User: How does a binder grip a site where hydrophobic side chains, charged groups and exposed backbone lie side by side on a loop and its flanking helices? The target is a DUF6966 domain-containing protein from Gammaproteobacteria, and the design is an 81-residue minibinder.

Target: MHPDIEALSKDLQVFIDFLLSVNEKHWAHWFEKNAELIRGSDFRGIEGILSSFGGMGSINDLVIHPINGHTITEEQIRTANITLGSLLSSVAGKTRKLYAEEIDARRRK

Starting design: SVPEEIVRRAPKDPEKQLKLLREAYSRVKDPQAKKGVDYLITWIERRGLKTFRLGEVERAARWTEPEAKEEFLRAMMEVMS

In silico complex, binder last:
Amino acid sequence: MHPDIEALSKDLQVFIDFLLSVNEKHWAHWFEKNAELIRGSDFRGIEGILSSFGGMGSINDLVIHPINGHTITEEQIRTANITLGSLLSSVAGKTRKLYAEEIDARRRK
Amino acid sequence: SVPEEIVRRAPKDPEKQLKLLREAYSRVKDPQAKKGVDYLITWIERRGLKTFRLGEVERAARWTEPEAKEEFLRAMMEVMS
Repeated sequence: MHPDIEALSKDLQVFIDFLLSVNEKHWAHWFEKNAELIRGSDFRGIEGILSSFGGMGSINDLVIHPINGHTITEEQIRTANITLGSLLSSVAGKTRKLYAEEIDARRRK
Repeated sequence: SVPEEIVRRAPKDPEKQLKLLREAYSRVKDPQAKKGVDYLITWIERRGLKTFRLGEVERAARWTEPEAKEEFLRAMMEVMS
């Protein structure tokens, strides 16, 4: 397996597990679907993850909070959202790197 | 609607919004109303220098008992000028 794909797949599993641990099912299922595609070397998984970013209602608008149905205590809110930001930044960075490498590879023949 | 008026009144500076939200937090007594104000504070802090929008106010208000919702909206209207 390409080391960058393996690294992204590891980050995705950590991220999915975090989302499930706080009862964020919608985004967990979306990222799991795309992680499966990535493990199968299907570039649609990279495109799917990239489509999660930007715009209203994107993953960037997600806040972990009891009012949204997330299963955390009030004392955990700050730490959970720091963790969310960190994991999301890592997934986004690795995903963009793989996207750029694929586009460059398609231009090289 | 009251959420729309809250957004219209709210300052465009996120630090000013946080100050007013902390005041609203101190005014509300119902635990669900406090949770709604806390969500708005959390949203601004998570988003880094962005101000809340109609969708965030509506999400904060949707919880749940009529009395808590009324107290939340009243406090927000009072602190937003």

Advisor: It has to cover the greasy surface without stranding polar groups. Every effect on binding here, like every structure, is a presumably sensible guess by a structure prediction model, not a measurement. Each mutant is built on and compared with the working design, the best one so far.

User: What does Asp38Pro do in the binder's third helix?

Advisor: It is predicted to be harmful. Asp38 hydrogen-bonds to target His65, whereas the mutant cannot be placed reliably on the target. Proline lacks the carboxylate and probably distorts the helix too.

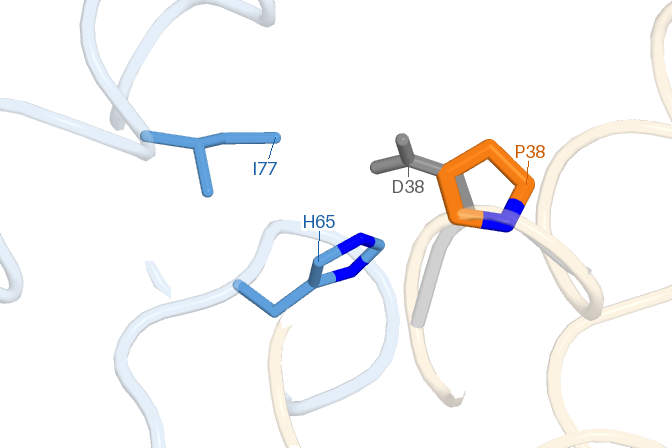
Asp38Pro laid onto the earlier pose, with the old side chain gray, the new one orange, and target His65 and Ile77 blue. Each close-up shows one of several predicted models, with close polar atoms joined by dashes; the description keeps to bonds found in a majority of the models.

User: And Arg53Phe, in a binder loop?

Advisor: This mutant ranks lower. Arg53 forms a salt bridge with target Asp61, and with phenylalanine the docking becomes uncertain. A neutral ring presumably cannot replace the charge pairing.

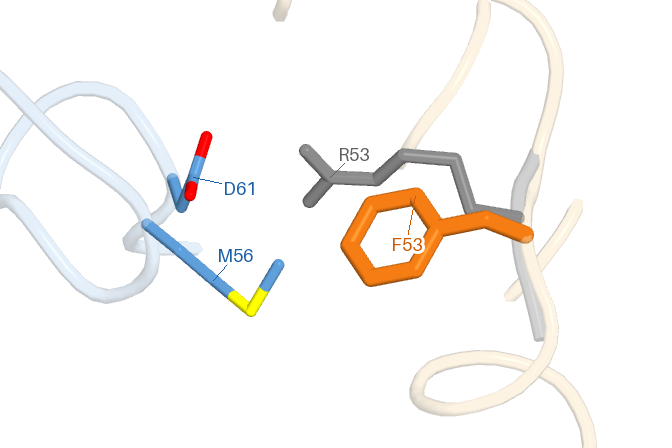
Arg53Phe beside target Met56 and Asp61.

User: What about Tyr39Arg, in helix 3?

Advisor: It underperforms in silico. Tyr39 lies against target Val63, His65 and Ile67 and makes a backbone hydrogen bond to His65. Arginine yields no dependable complex, perhaps because a flexible, charged chain covers this patch poorly.

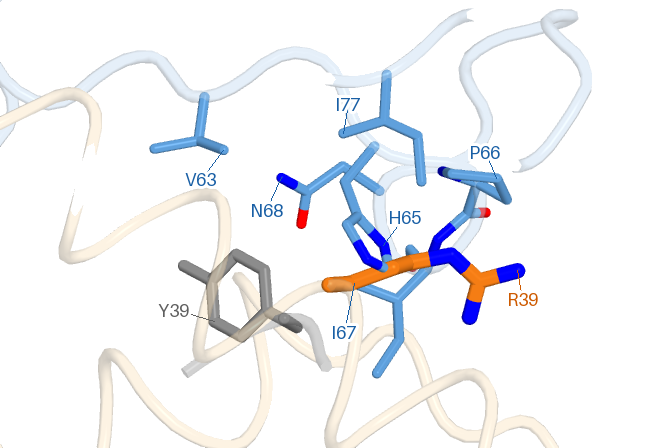
Tyr39Arg laid onto the earlier pose, near target Val63, His65, Ile67 and Asn68.

User: Suppose it stays aromatic, with Tyr39His?

Advisor: That is also a poorer predicted binder, with no clear placement. Histidine is smaller and more polar, so it probably cannot match tyrosine's coverage of target Val63 and Ile67.

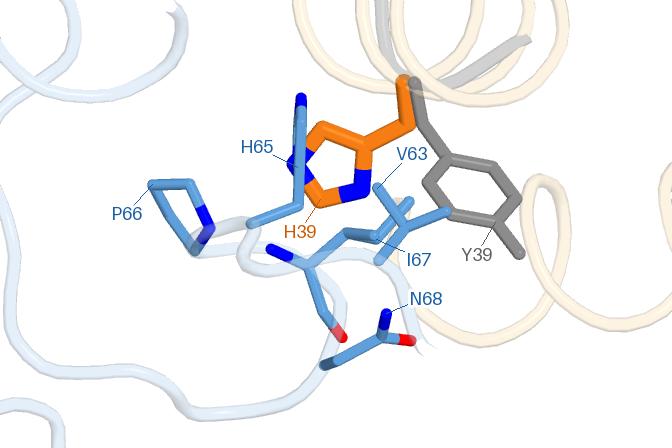
Tyr39His laid onto the earlier pose, near target Val63, His65 and Ile67.

User: How does Arg59Ala fare in helix 4?

Advisor: It is predicted to bind more weakly. Arg59 donates a hydrogen bond to target Asn68, which a methyl group cannot do. That loss may be why no convincing pose emerges.

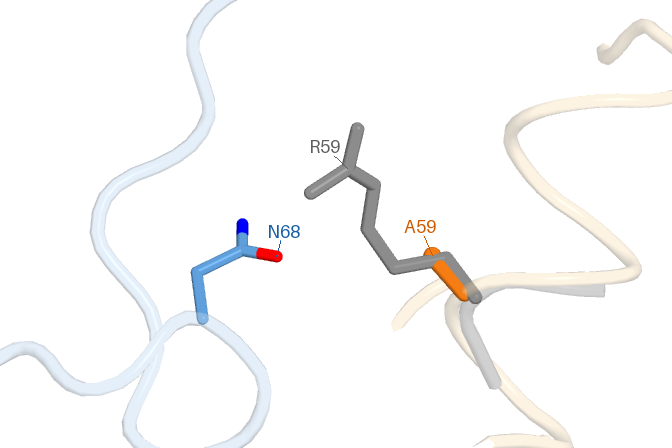
Arg59Ala beside target Asn68.

User: What about Trp63Ile, in the same helix?

Advisor: It outperforms the start in silico and becomes the working design. Tryptophan rests on target Ile67, while isoleucine makes no lasting target contact. Elsewhere, binder Glu45 gains a salt bridge with target Arg78, so the benefit may be indirect.

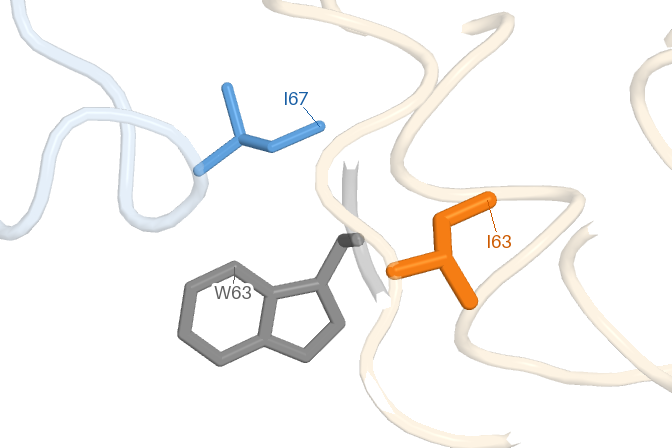
Trp63Ile beside target Ile67.

User: And Lys35Leu, in helix 3?

Advisor: This mutant is predicted to bind far more tightly, and the edit is kept. Lysine lies against target His65; leucine holds that contact and adds target Glu74. A branched hydrocarbon probably fits this surface better and avoids the cost of drawing a charge out of water.

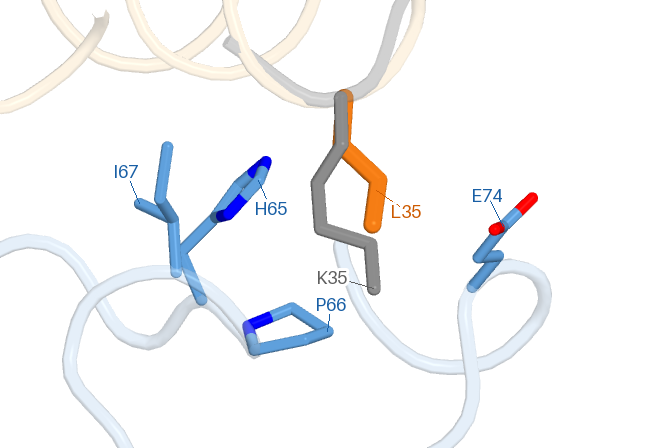
Lys35Leu among target His65, Pro66, Ile67 and Glu74.

User: What does Asp38Ser do?

Advisor: It ranks lower. The hydrogen bond to target His65 goes, and serine only grazes that residue and Val63. The binder shifts, separating its Leu35 from target Glu74 and its Tyr39 from His65. Binder Tyr25 gains hydrogen bonds to His65 and Glu74, but binder Arg22 approaches the like-charged target Arg78. Aspartate seems to help hold the alignment.

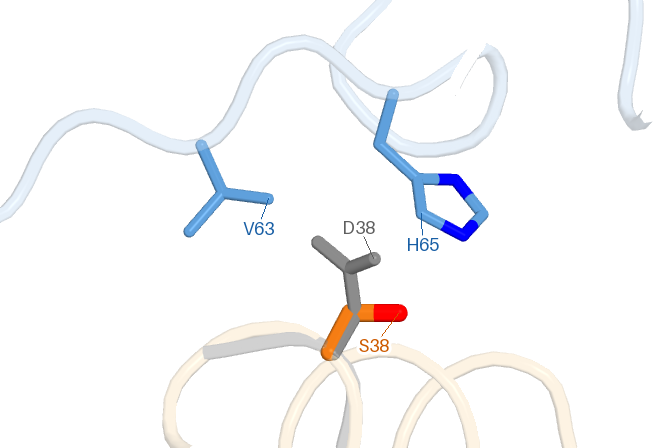
Asp38Ser near target Val63 and His65, with the old binder laid onto the new pose.

User: How about Arg53Pro in the loop?

Advisor: It is a far poorer predicted binder, with no trustworthy pose. Like phenylalanine, proline removes the charge that pairs with target Asp61, and it may also constrain the loop.

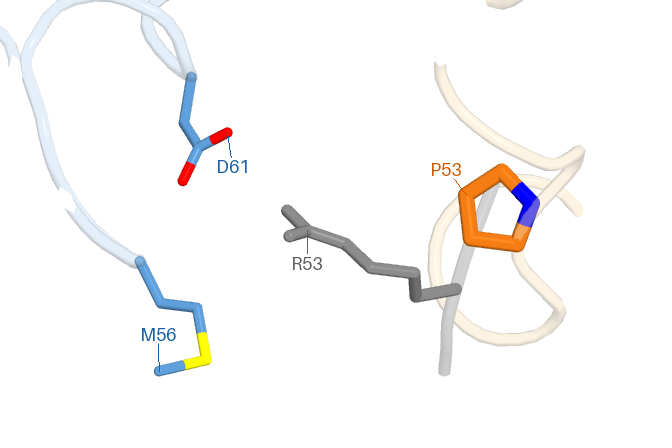
Arg53Pro beside target Met56 and Asp61.

User: What happens with Leu35Glu?

Advisor: Predicted binding is weaker. Leucine's packing against target His65 and Glu74 gives way to glancing contact with His65, Pro66 and Ile67. Binder Thr42 gains contact with His65, but binder Tyr39 loses its backbone hydrogen bond there. With both lysine and glutamate trailing leucine, this position appears to prefer a nonpolar side chain.

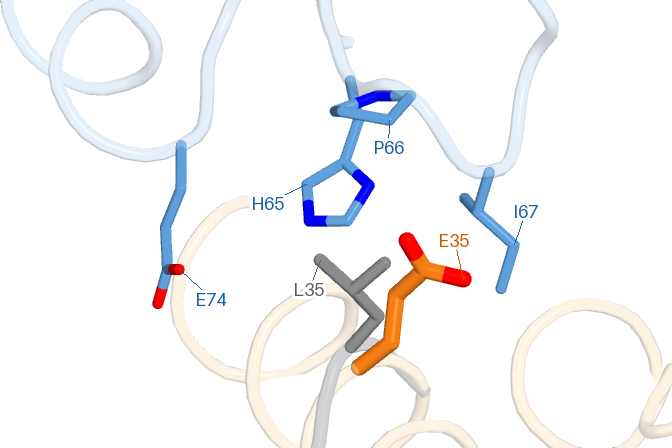
Leu35Glu among target His65, Pro66, Ile67 and Glu74.

User: And Trp43Ala, further along helix 3?

Advisor: The edit is predicted to be helpful and joins the working design. Tryptophan leans on target Val63, which alanine hardly reaches. However, binder Leu35 now meets target Ile67, and binder Thr42 meets target His65. Binder Arg47 stops packing against target Asn60 and trades its salt bridge with target Asp61 for simple contact. Removing bulk may let the helix seat better.

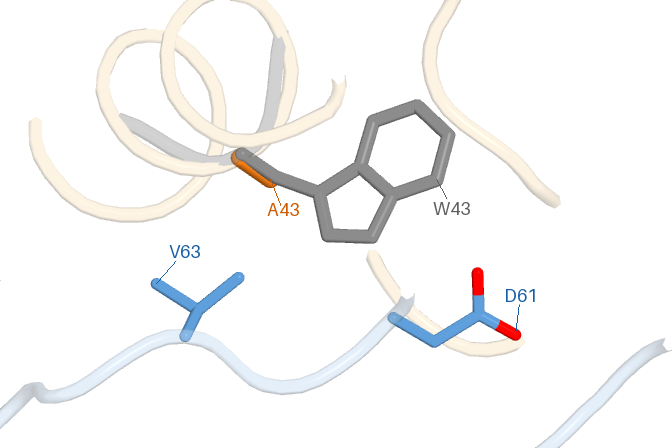
Trp43Ala beside target Asp61 and Val63.

User: How does Asp38Ser behave in this background?

Advisor: It underperforms badly in silico. Aspartate's hydrogen bond to target His65 is removed, and this time no credible arrangement appears. Serine's short, neutral side chain again looks like an inadequate substitute.

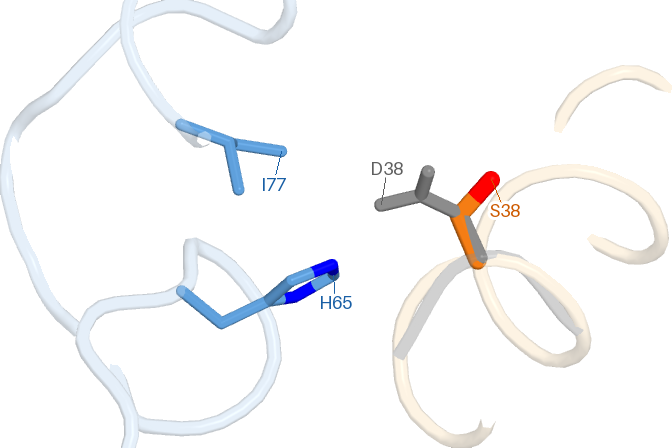
Asp38Ser laid onto the earlier pose, near target His65 and Ile77.

User: What about Arg59Gly?

Advisor: This mutant ranks far lower. Arg59 here lies along target Ile67 and hydrogen-bonds to Asn68, while glycine merely skims Ile67. The binder moves, and its Leu35, Thr42 and Arg47 lose contact with target Ile67, His65 and Asp61, respectively. As with alanine, lost reach is a likely cause, and glycine may also loosen the helix.

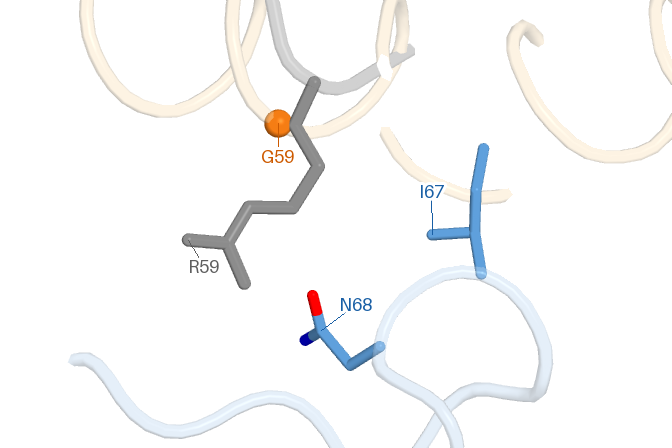
Arg59Gly beside target Ile67 and Asn68.

User: And Arg47Phe, in helix 3?

Advisor: It is predicted to bind more weakly. Phenylalanine keeps arginine's contact with target Asp61 and adds Val63, but binder Arg59 loses its hold on target Ile67 and Asn68. The local gain apparently does not repay that distant loss.

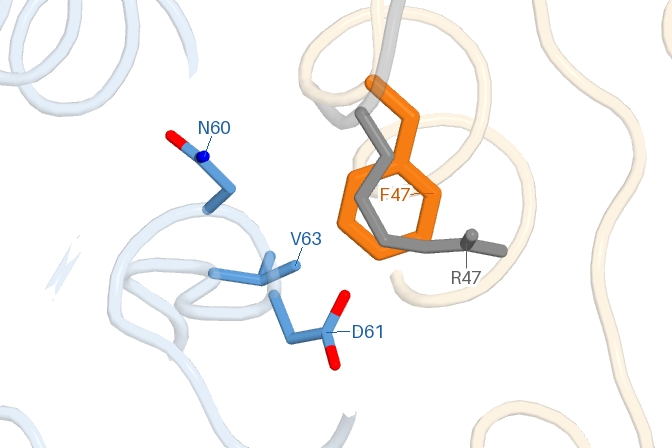
Arg47Phe near target Asn60, Asp61 and Val63.

User: What does the neighboring edit, Arg46Gln, do?

Advisor: It is predicted to be very harmful. Arg46 hydrogen-bonds to the backbone of target Ile59 and Leu62 and sits against Val63 and Leu84. Glutamine touches target Val63 and Asn81 but makes neither bond. Arginine's length and multiple donors probably let it bridge carbonyls that glutamine cannot.

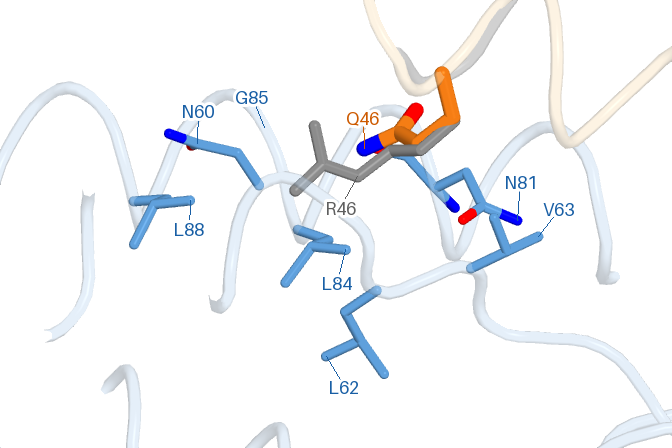
Arg46Gln among target Leu62, Val63, Asn81 and Leu84.

User: How about Gly36Trp, also in helix 3?

Advisor: That gives a much poorer predicted binder. Glycine scarcely meets target Ile67; tryptophan presses against it, while binder Arg59 loses its contact there. The large ring may crowd out a more useful partner.

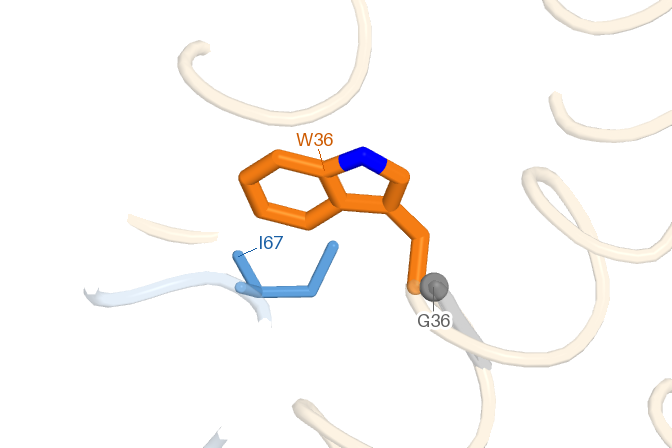
Gly36Trp beside target Ile67.

User: And Tyr39Ser?

Advisor: It ranks far below the working design. Tyrosine spans target Val63, His65, Ile67 and Asn68, but serine retains only His65 and Ile67. The pose changes, and binder Leu35 and Arg59 both come off Ile67. Together with arginine and histidine, this suggests a need for tyrosine's broad ring.

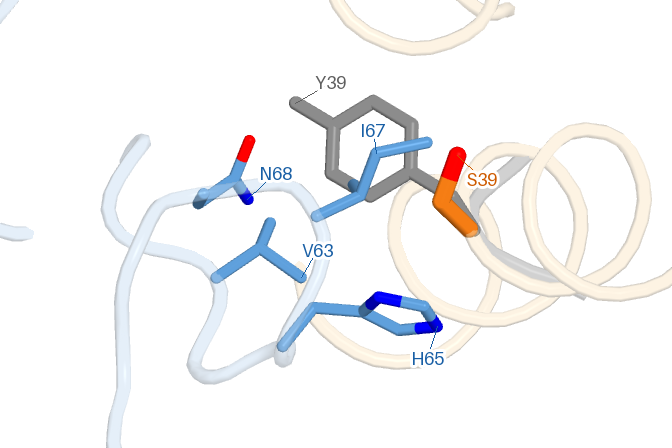
Tyr39Ser among target Val63, His65, Ile67 and Asn68.

User: What about Thr64Leu, in the loop after helix 4?

Advisor: It outperforms the working design in silico and is kept. Threonine has no consistent target contact, and leucine only brushes target Ile67. Meanwhile, binder Ile63 settles against Ile67, and binder Tyr39 gains a hydrogen bond to target Asn68. Leucine may act by positioning these other residues.

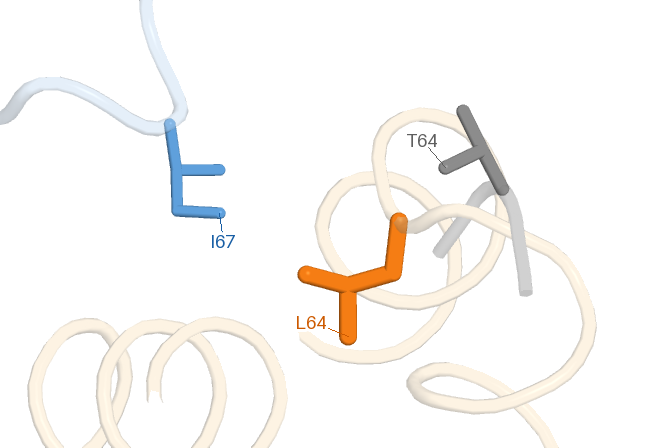
Thr64Leu beside target Ile67.

User: Which design ranks highest overall?

Advisor: The one carrying Lys35Leu, Trp43Ala, Trp63Ile and Thr64Leu. It is predicted to bind far more tightly than the start, and its interface is modelled with confidence.

Final design: SVPEEIVRRAPKDPEKQLKLLREAYSRVKDPQAKLGVDYLITAIERRGLKTFRLGEVERAARILEPEAKEEFLRAMMEVMS

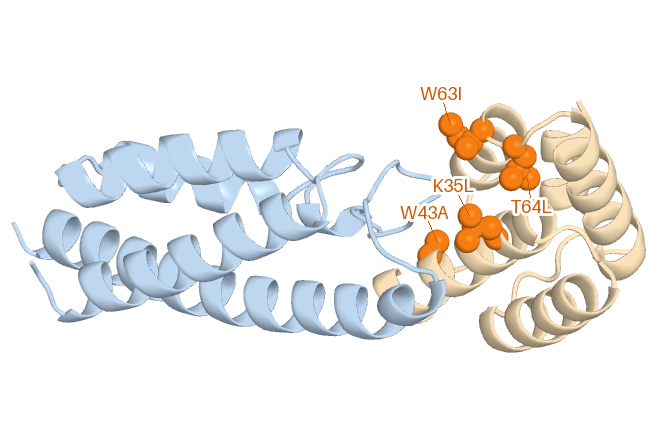
The whole final complex, with the target pale blue, the binder pale orange, and side chains that differ from the start as orange spheres.

User: So what does this target want from a binder?

Advisor: The predictions favor a helix laid along the target loop. On that helix, they favor nonpolar Leu35 against target His65, Pro66 and Glu74, and Asp38 hydrogen-bonding to His65. Binder Tyr39 spreads its ring over target Val63, His65 and Ile67 and bonds to Asn68, while compact Thr42 sits against target Val63, His65 and Ile77.

They also favor three binder arginines with distinct jobs: Arg46 bonds to the target backbone, Arg53 pairs with target Asp61, and Arg59 reaches target Ile67 and Asn68. Aliphatic side chains suit binder positions 63 and 64, near target Ile67, and a small one suits position 43.

They disfavor charge at binder position 35, large rings at 36, 43, 47, 53 and 63, proline at 38 or 53, and shorter side chains at 38, 39, 46 and 59. An added contact can come at the expense of others, so each edit is best judged across the whole interface.